Target, a type II toxin-antitoxin system RelE/ParE family toxin from Paracoccus (possibly one domain of it): MGHILSEPAEEDYLQLYIEGVALFGRRQAEAYLDRLDRVLDLIGDNPLLGAVRGHLPGAPRSHLAGSHVILWDVAPDGTAFILRIRHQREDWQG

Starting binder, a 114-residue nanobody: QVQLVETGGGLVQPGGSLRLSCTASGFTSSSYLITWYRQAPGKQRELVAVILRRREVTNYTDSVRGRFTISRDNTKNMVYLQMNSLKPEDTAVYYCNVAKSSSWGQGTQVTVSS

Folding the sequences together gives this model.
Amino acid sequence: MGHILSEPAEEDYLQLYIEGVALFGRRQAEAYLDRLDRVLDLIGDNPLLGAVRGHLPGAPRSHLAGSHVILWDVAPDGTAFILRIRHQREDWQG
Amino acid sequence: QVQLVETGGGLVQPGGSLRLSCTASGFTSSSYLITWYRQAPGKQRELVAVILRRREVTNYTDSVRGRFTISRDNTKNMVYLQMNSLKPEDTAVYYCNVAKSSSWGQGTQVTVSS
């Protein structure tokens, strides 16, 4: 078990860091990133956690991390495949 | 413990180029991001560029986008910052670091002056 970031999720992760540093400075951005990483680890340890979003394409699972929502699928081997890390106010499809 | 050594700084004329190198060792599994920061005299350290440790996914602050390129060489455990079209406002000590590390290297001085 564990988690893997997709390429779009990796891009989301980097964008979150750059924006966080710009808005709040390095220390706060890294504290937020640490919270995000802990939630990613929790999902990796418990891949069936969270709510199934049946209204979204592919019915991914979701969980909050601060102001962001983590979306993932569960691979056949039990790995949490992280699809996106999106701000709660964003339209994740646009 | 992560150890970081920056090299490649120097004096260059406006419009010139430099390539900075960062040797990093002692990574932990939780250290996903490698960054370049810079600090000009009298200013706070500011972010320049970021790259994922395991994949070449990158991002930049607006002040350097299109001029600077962060890259890595997995076989040599090296991260680079290619700096083109240098301007006097790029003058600073440049540091590489990993996210969540409290350790900073000595940095490498870049001076852009005519």
């Amino acid at each position: 078990m564990g988690h893997i970031l997709s390429e779009p999720a990796e891009e989301d992760y980097l964008q979150l860091y750059i924006e966080g540093v710009a808005l709040f400075g390095r220390r706060q951005a890294e504290a937020y990133l640490d919270r995000l990483d802990r939630v990613l680890d929790l999902i990796g340890d418990n891949p069936l956690l969270g709510a199934v979003r049946g209204h979204l394409p592919g019915a991914p699972r979701s969980h909050l991390a601060g102001s962001h929502v983590i979306l993932w699928d569960v691979a056949p081997d039990g790995t949490a495949f992280i699809l996106r890390i999106r701000h709660q106010r964003e339209d994740w499809q646009g | 413990q992560v150890q970081l050594v920056e090299t490649g700084g120097g004096l260059v004329q406006p419009g010139g180029s430099l390539r900075l190198s960062c040797t990093a060792s002692g990574f932990t599994s939780s250290s996903y991001l490698i960054t370049w920061y810079r600090q000009a005299p009298g200013k706070q350290r500011e972010l320049v560029a970021v790259i994922l440790r395991r994949r070449e996914v990158t991002n930049y602050t607006d002040s350097v986008r299109g001029r600077f390129t962060i890259s890595r060489d997995n076989t040599k455990n090296m991260v680079y910052l290619q700096m083109n079209s240098l301007k006097p406002e790029d003058t600073a000590v440049y540091y590489c670091n990993v996210a969540k590390s409290s350790s900073w290297g000595q940095g490498t001085q870049v001076t852009v002056s005519s």

The site is a largely helical face of the target, where Tyr13, Leu14, Tyr17, Ile18 and Val21 form a hydrophobic patch bordered by Arg26 and the acidic Glu10, Glu30, Asp34 and Asp37. Numbering is sequential along each chain and follows no antibody scheme. All structures and binding changes here are computed, and none has been measured. Each candidate applies swaps to the running best binder, initially the starting one, and is compared with it.

## Candidate 1

The swap is threonine 35 to arginine in CDR1, where the threonine rests against target Tyr17. Binding is predicted to weaken greatly, and the swap is dropped. No reliable complex emerges, perhaps because a long, charged side chain cannot fit against the hydrophobic patch.

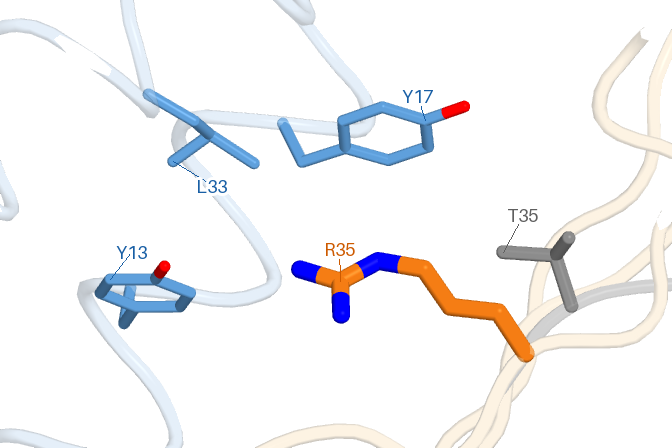
Threonine 35 to arginine near target Tyr13, Tyr17 and Leu33, with the old side chain gray, the new one orange and target residues blue. Each close-up shows one of several predicted models, with close polar atoms joined by dashes; the text follows the consensus of the predictions, so the two can differ.

## Candidate 2

Two swaps come together: asparagine 59 to leucine in CDR2 and lysine 100 to arginine in CDR3. The asparagine contacts target Leu14 and Ile18 and hydrogen-bonds to Gln15; the lysine contacts target Asp34, salt-bridges to Asp37 and makes a backbone hydrogen bond with Glu30. The pair is far inferior by the score and is discarded. The model cannot place this binder with confidence, and neither swap can be blamed alone.

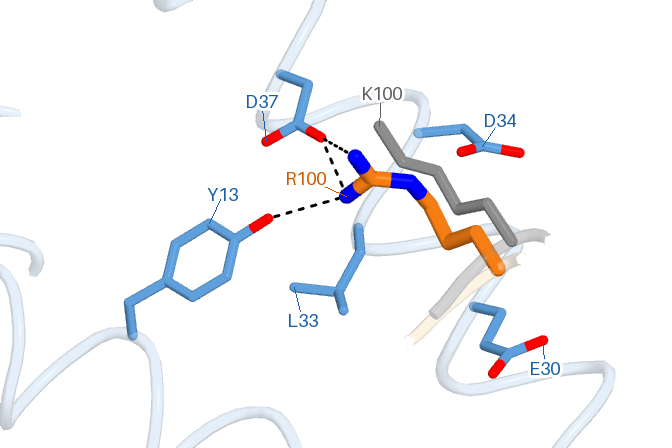
Lysine 100 to arginine near target Glu30, Asp34 and Asp37.

## Candidate 3

This candidate combines tyrosine 32 to arginine in CDR1 with alanine 99 to isoleucine in CDR3. The tyrosine only grazes target Tyr13 and Asp37, and the alanine target Glu30. Together the swaps are predicted to improve binding, and both enter the running best. Arg32 hydrogen-bonds to target His3, lies against Tyr13 and salt-bridges to Asp37, while Ile99 reaches target Tyr17 and Glu30. Charge pairing and fuller packing may both contribute.

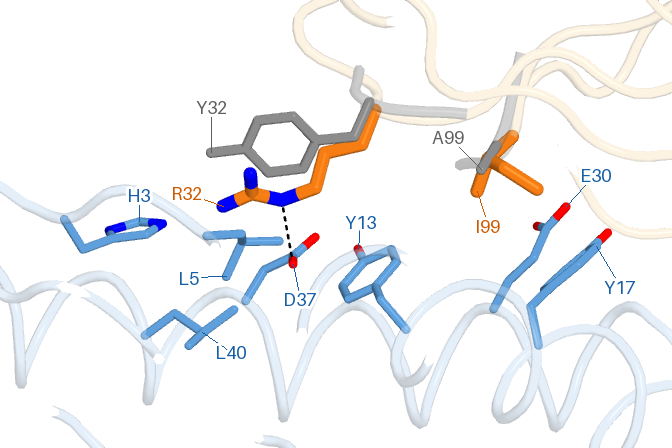
Tyrosine 32 to arginine and alanine 99 to isoleucine, with target His3, Tyr13, Tyr17, Glu30 and Asp37.

## Candidate 4

In CDR3, the swaps are asparagine 97 to serine and isoleucine 99 to arginine. The asparagine skims target Arg26, and the isoleucine sits against target Tyr17 and Glu30. The result is expected to be a weaker binder and is set aside. Ser97 hydrogen-bonds to target Arg26, and Arg99 bonds with target Tyr13, Asp34 and Asp37. However, position 99 leaves target Tyr17, and binder Ser101 loses its backbone bond to target Arg26. These losses may outweigh the new bonds, though the swaps are not separated.

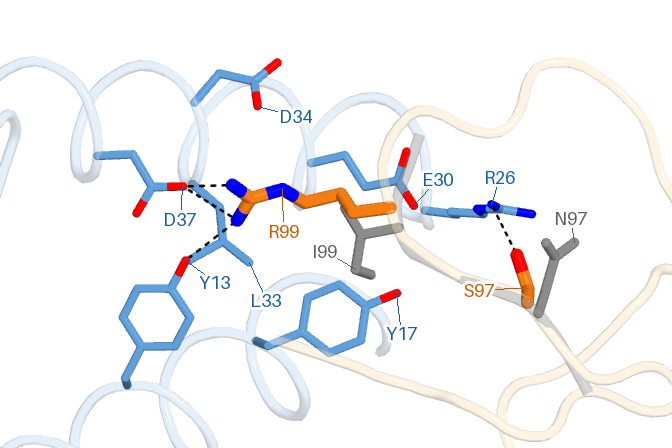
Asparagine 97 to serine and isoleucine 99 to arginine, with target Tyr13, Tyr17, Arg26, Asp34 and Asp37.

## Candidate 5

CDR2 carries the swap leucine 52 to arginine, at a residue touching target Glu10 and Leu14. It is predicted to be harmful and is not kept. Arg52 salt-bridges to target Glu10 but gives up Leu14, and binder Arg32 loses target Tyr13. The long side chain may crowd this spot.

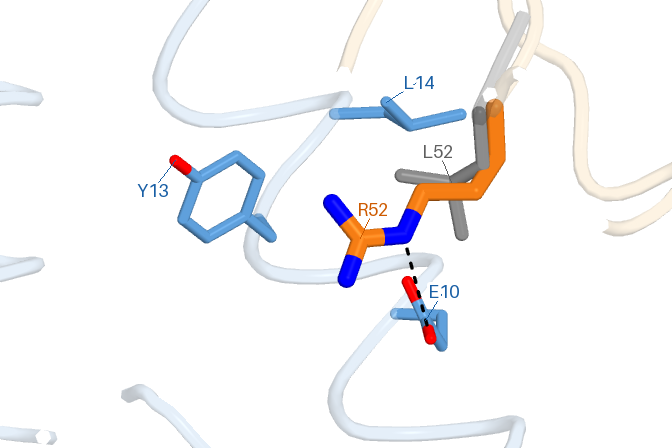
Leucine 52 to arginine near target Glu10, Tyr13 and Leu14.

## Candidate 6

The swap is lysine 100 to phenylalanine; in the running best, the lysine contacts and salt-bridges to target Asp34. The candidate is superior by the score and becomes the running best. Phe100 lies across target Glu30, Leu33 and Asp34, with a backbone hydrogen bond to Glu30. Broad nonpolar contact with the helix is probably worth more than the salt bridge.

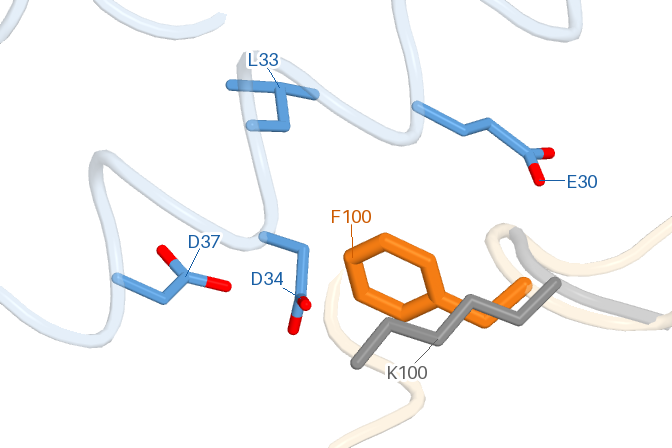
Lysine 100 to phenylalanine near target Glu30, Leu33 and Asp34.

## Candidate 7

Next is arginine 32 to phenylalanine, where the arginine leans on target Tyr13. The swap is predicted to impair binding, so arginine stays. Phe32 also touches target Tyr13, leaving the contacts with little to explain the difference. Losing a positive charge near target Asp37 is one possibility.

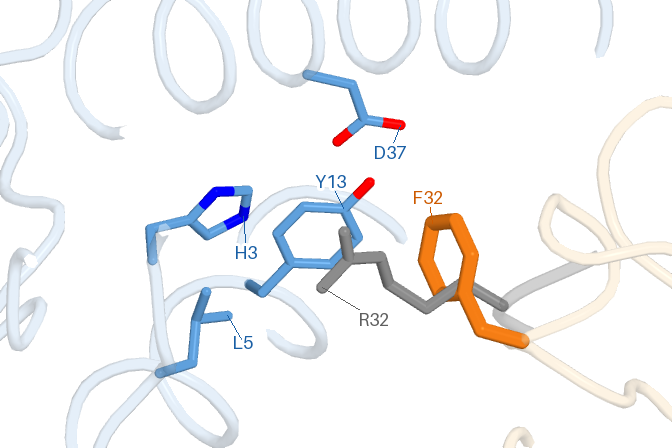
Arginine 32 to phenylalanine near target His3, Tyr13 and Asp37.

## Candidate 8

Phenylalanine 100 to glutamate replaces the ring covering target Glu30, Leu33 and Asp34. A much weaker binder is expected, and the ring is retained. Glu100 loses that packing and sits close to target Asp34, where like charges probably repel. Binder Arg55 also loses a salt bridge to target Glu7.

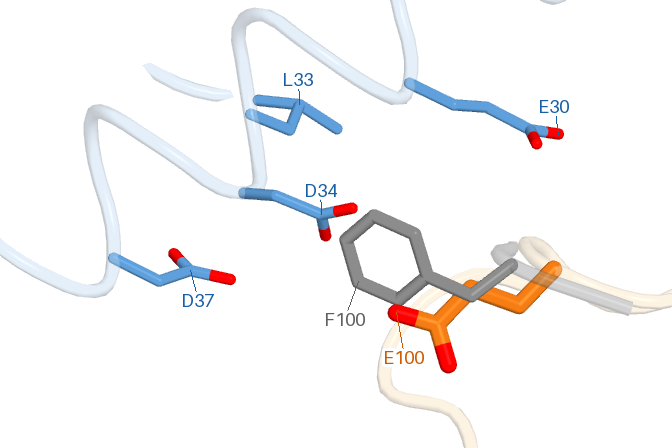
Phenylalanine 100 to glutamate near target Glu30, Leu33 and Asp34.

## Candidate 9

Leucine 52 to alanine shortens the side chain that meets target Glu10 and Leu14. This is predicted to strengthen binding and joins the running best. Ala52 touches only target Glu10, but the contacts around it shift. Binder Arg53 gains a backbone hydrogen bond with target Glu10, and binder Arg54 bonds to the backbone of target Leu5, while binder Arg55 loses its salt bridges to target Glu7 and Glu10. A small residue may let CDR2 settle in a way that leucine and arginine prevent.

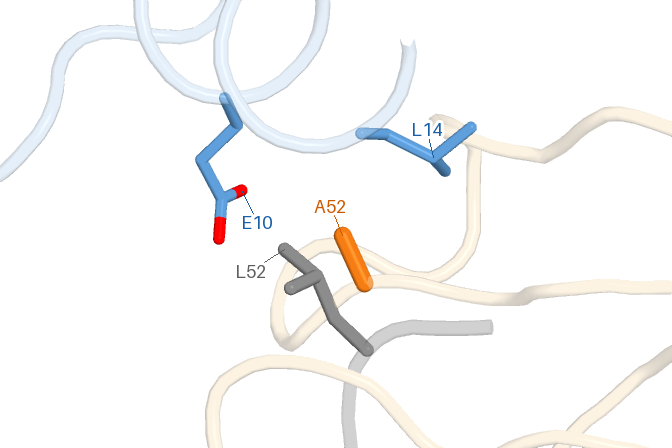
Leucine 52 to alanine near target Glu10 and Leu14.

## Candidate 10

The swap phenylalanine 100 to glycine removes a side chain now contacting target Glu30, Leu33, Asp34 and Asp37. By the score it is inferior, and it is dropped. Gly100 hardly reaches target Glu30, and binder Val98 loses its backbone bond to target Arg26. Lost packing and a looser loop are plausible causes.

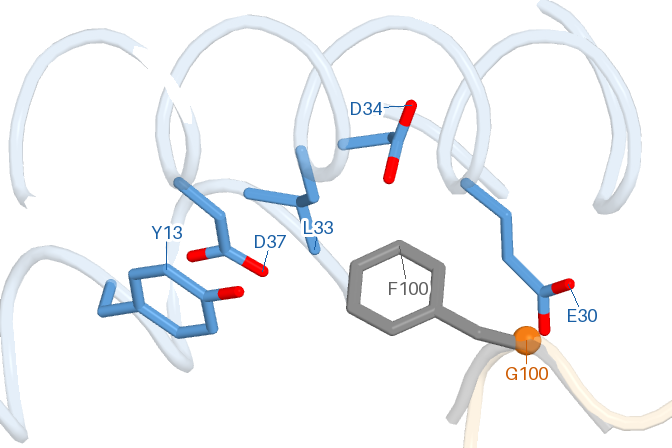
Phenylalanine 100 to glycine near target Glu30, Leu33, Asp34 and Asp37.

## Candidate 11

Leucine 33 to tyrosine in CDR1 accompanies valine 98 to arginine in CDR3. The leucine nestles among target Tyr13, Leu14 and Tyr17, and the valine makes a backbone bond with target Arg26. The pair is predicted to impair binding severely, and neither is kept. Tyr33 hydrogen-bonds to target Glu10 but leaves Tyr17, and binder Arg32 loses target His3, Tyr13 and Asp37. Arg98 keeps the backbone bond. The larger ring may displace CDR1, although an effect of Arg98 cannot be excluded.

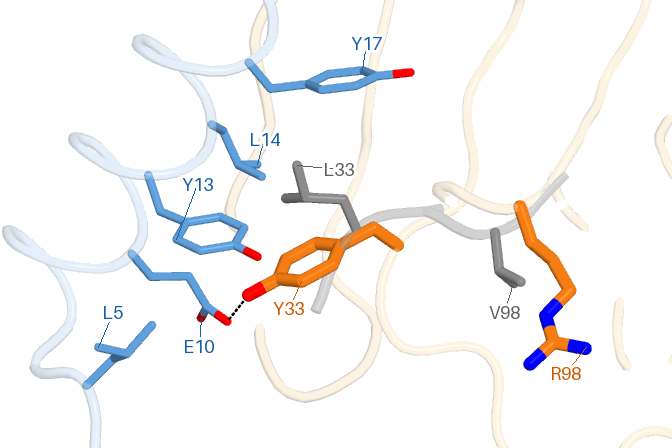
Leucine 33 to tyrosine and valine 98 to arginine, with target Glu10, Tyr13, Leu14 and Tyr17.

## Candidate 12

Serine 101 to leucine alters a CDR3 residue with a backbone hydrogen bond to target Arg26. The swap is predicted to be harmless but brings no clear gain, so serine stays. Leu101 keeps the bond, which probably depends little on the side chain.

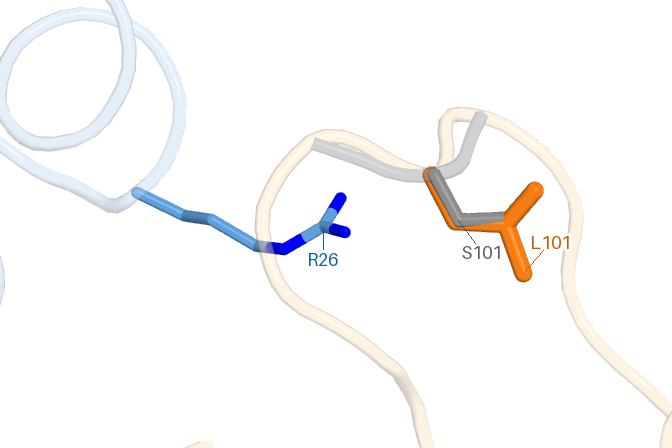
Serine 101 to leucine near target Arg26.

## Candidate 13

The swaps are threonine 35 to isoleucine, against target Tyr17, and asparagine 97 to threonine, at the edge of target Arg26. Predicted binding is about the same, and the running best stands. Ile35 keeps target Tyr17, Thr97 contacts and hydrogen-bonds to target Arg26, and binder Ile99 gains target Tyr13. The extra contacts do not explain the unchanged result.

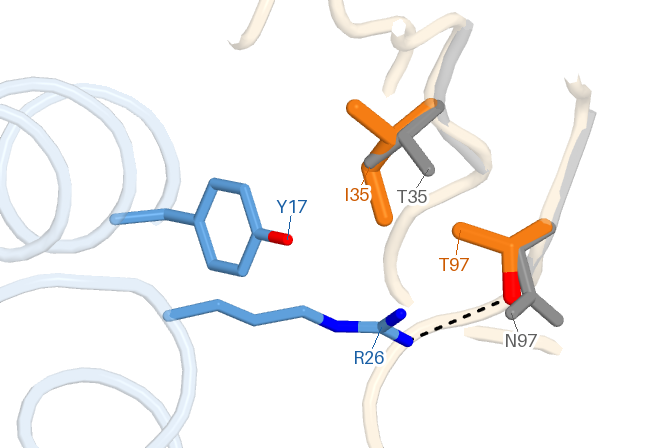
Threonine 35 to isoleucine and asparagine 97 to threonine, with target Tyr17 and Arg26.

## Candidate 14

Phenylalanine 100 to histidine changes the ring spanning target Glu30, Leu33, Asp34 and Asp37. It is predicted to weaken binding and is not adopted. His100 keeps target Glu30 and Asp34 but misses Leu33 and Asp37, suggesting that a smaller, more polar ring covers this surface less well.

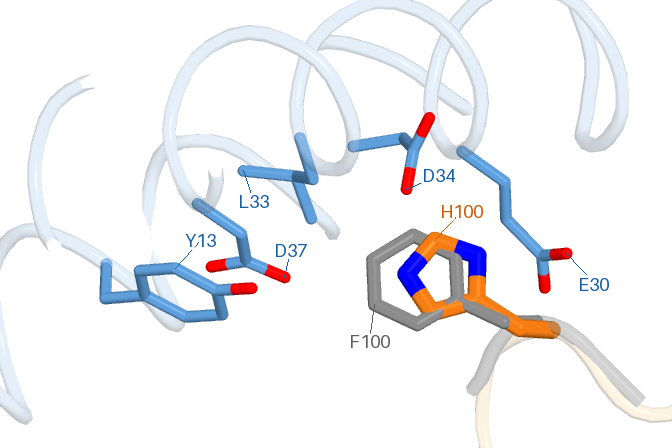
Phenylalanine 100 to histidine near target Glu30, Leu33, Asp34 and Asp37.

## Candidate 15

Threonine 58 to isoleucine affects a CDR2 residue that only brushes target Leu14. The candidate is comparable by the score and is not carried forward. Ile58 stays just as peripheral, which likely accounts for the result.

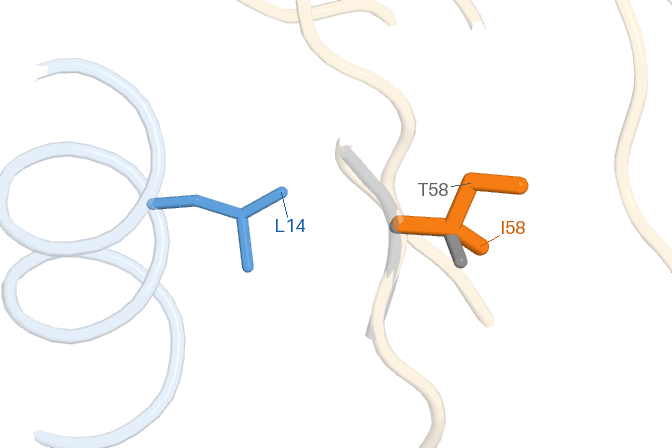
Threonine 58 to isoleucine near target Leu14.

## Candidate 16

The swap is isoleucine 99 to asparagine, where the isoleucine fits against target Tyr17, Glu30 and Leu33. It is predicted to be very harmful, and isoleucine remains. Asn99 makes no lasting contact, and the backbone bonds from binder Val98 to target Arg26 and from binder Phe100 to target Glu30 disappear. A hydrophobic side chain here appears to anchor CDR3.

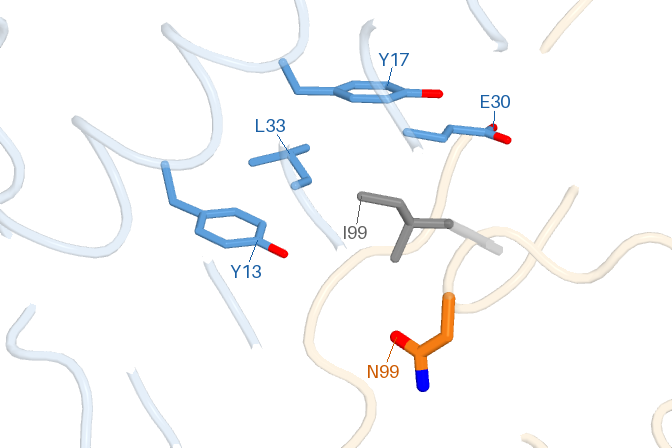
Isoleucine 99 to asparagine near target Tyr17, Glu30 and Leu33.

## Candidate 17

Isoleucine 51 to valine trims a CDR2 residue in marginal contact with target Leu14. Binding is predicted to be essentially unchanged, and the swap is left out. Val51 is equally marginal, so the missing carbon probably matters little to the interface.

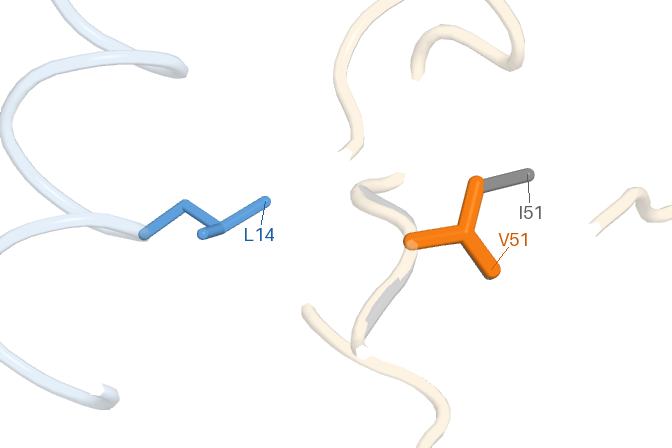
Isoleucine 51 to valine near target Leu14.

## Candidate 18

Phenylalanine 100 to alanine replaces the ring lying over target Glu30, Leu33, Asp34 and Asp37 with a methyl group. This is expected to give a weaker binder and is discarded. Ala100 holds the backbone bond to target Glu30 but none of the packing, and binder Arg32, Ala52 and Val98 also lose contacts. The backbone bond alone seems insufficient.

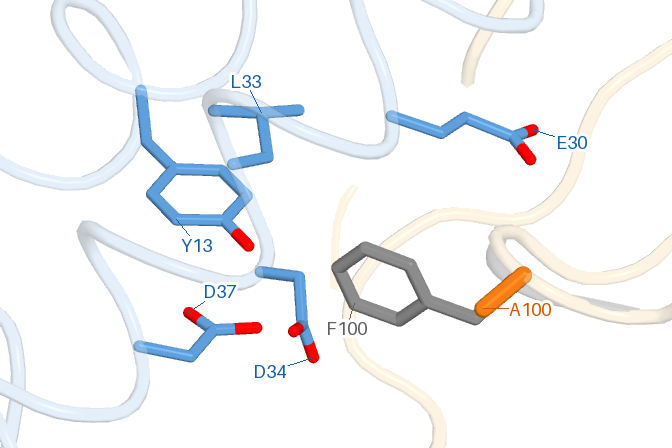
Phenylalanine 100 to alanine near target Glu30, Leu33, Asp34 and Asp37.

## Final design

Candidate 9 is the overall best, far superior to the starting binder by the score and with a confidently predicted interface. It carries tyrosine 32 to arginine, leucine 52 to alanine, alanine 99 to isoleucine and lysine 100 to phenylalanine.

Final sequence: QVQLVETGGGLVQPGGSLRLSCTASGFTSSSRLITWYRQAPGKQRELVAVIARRREVTNYTDSVRGRFTISRDNTKNMVYLQMNSLKPEDTAVYYCNVIFSSSWGQGTQVTVSS

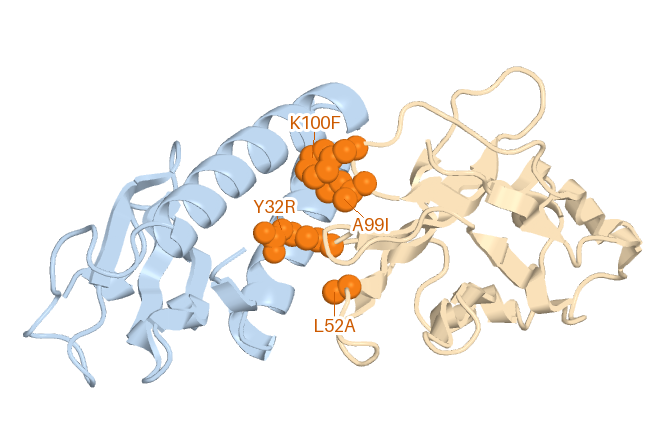
The whole final complex, with the target pale blue, the binder pale orange and side chains that differ from the start as orange spheres.

The predictions favor nonpolar cover of the target's helical face. Binder Leu33, Thr35, Tyr37, Leu47 and Val50 meet the patch around target Leu14 and Tyr17, and CDR3 extends that cover with a branched hydrophobic residue at 99 and a large nonpolar ring at 100. At the edges, they favor arginine at binder position 32, near target Asp37, and a small residue at 52, which seems to let binder Arg53 and Arg54 engage target Glu10. Binder positions 51, 58 and 101 tolerate the swaps tried.

The predictions argue against arginine at binder position 35 or 52, asparagine at 99, and small, polar or especially acidic residues at 100. Although the site has an acidic border, they do not favor trading hydrophobic contact for salt bridges.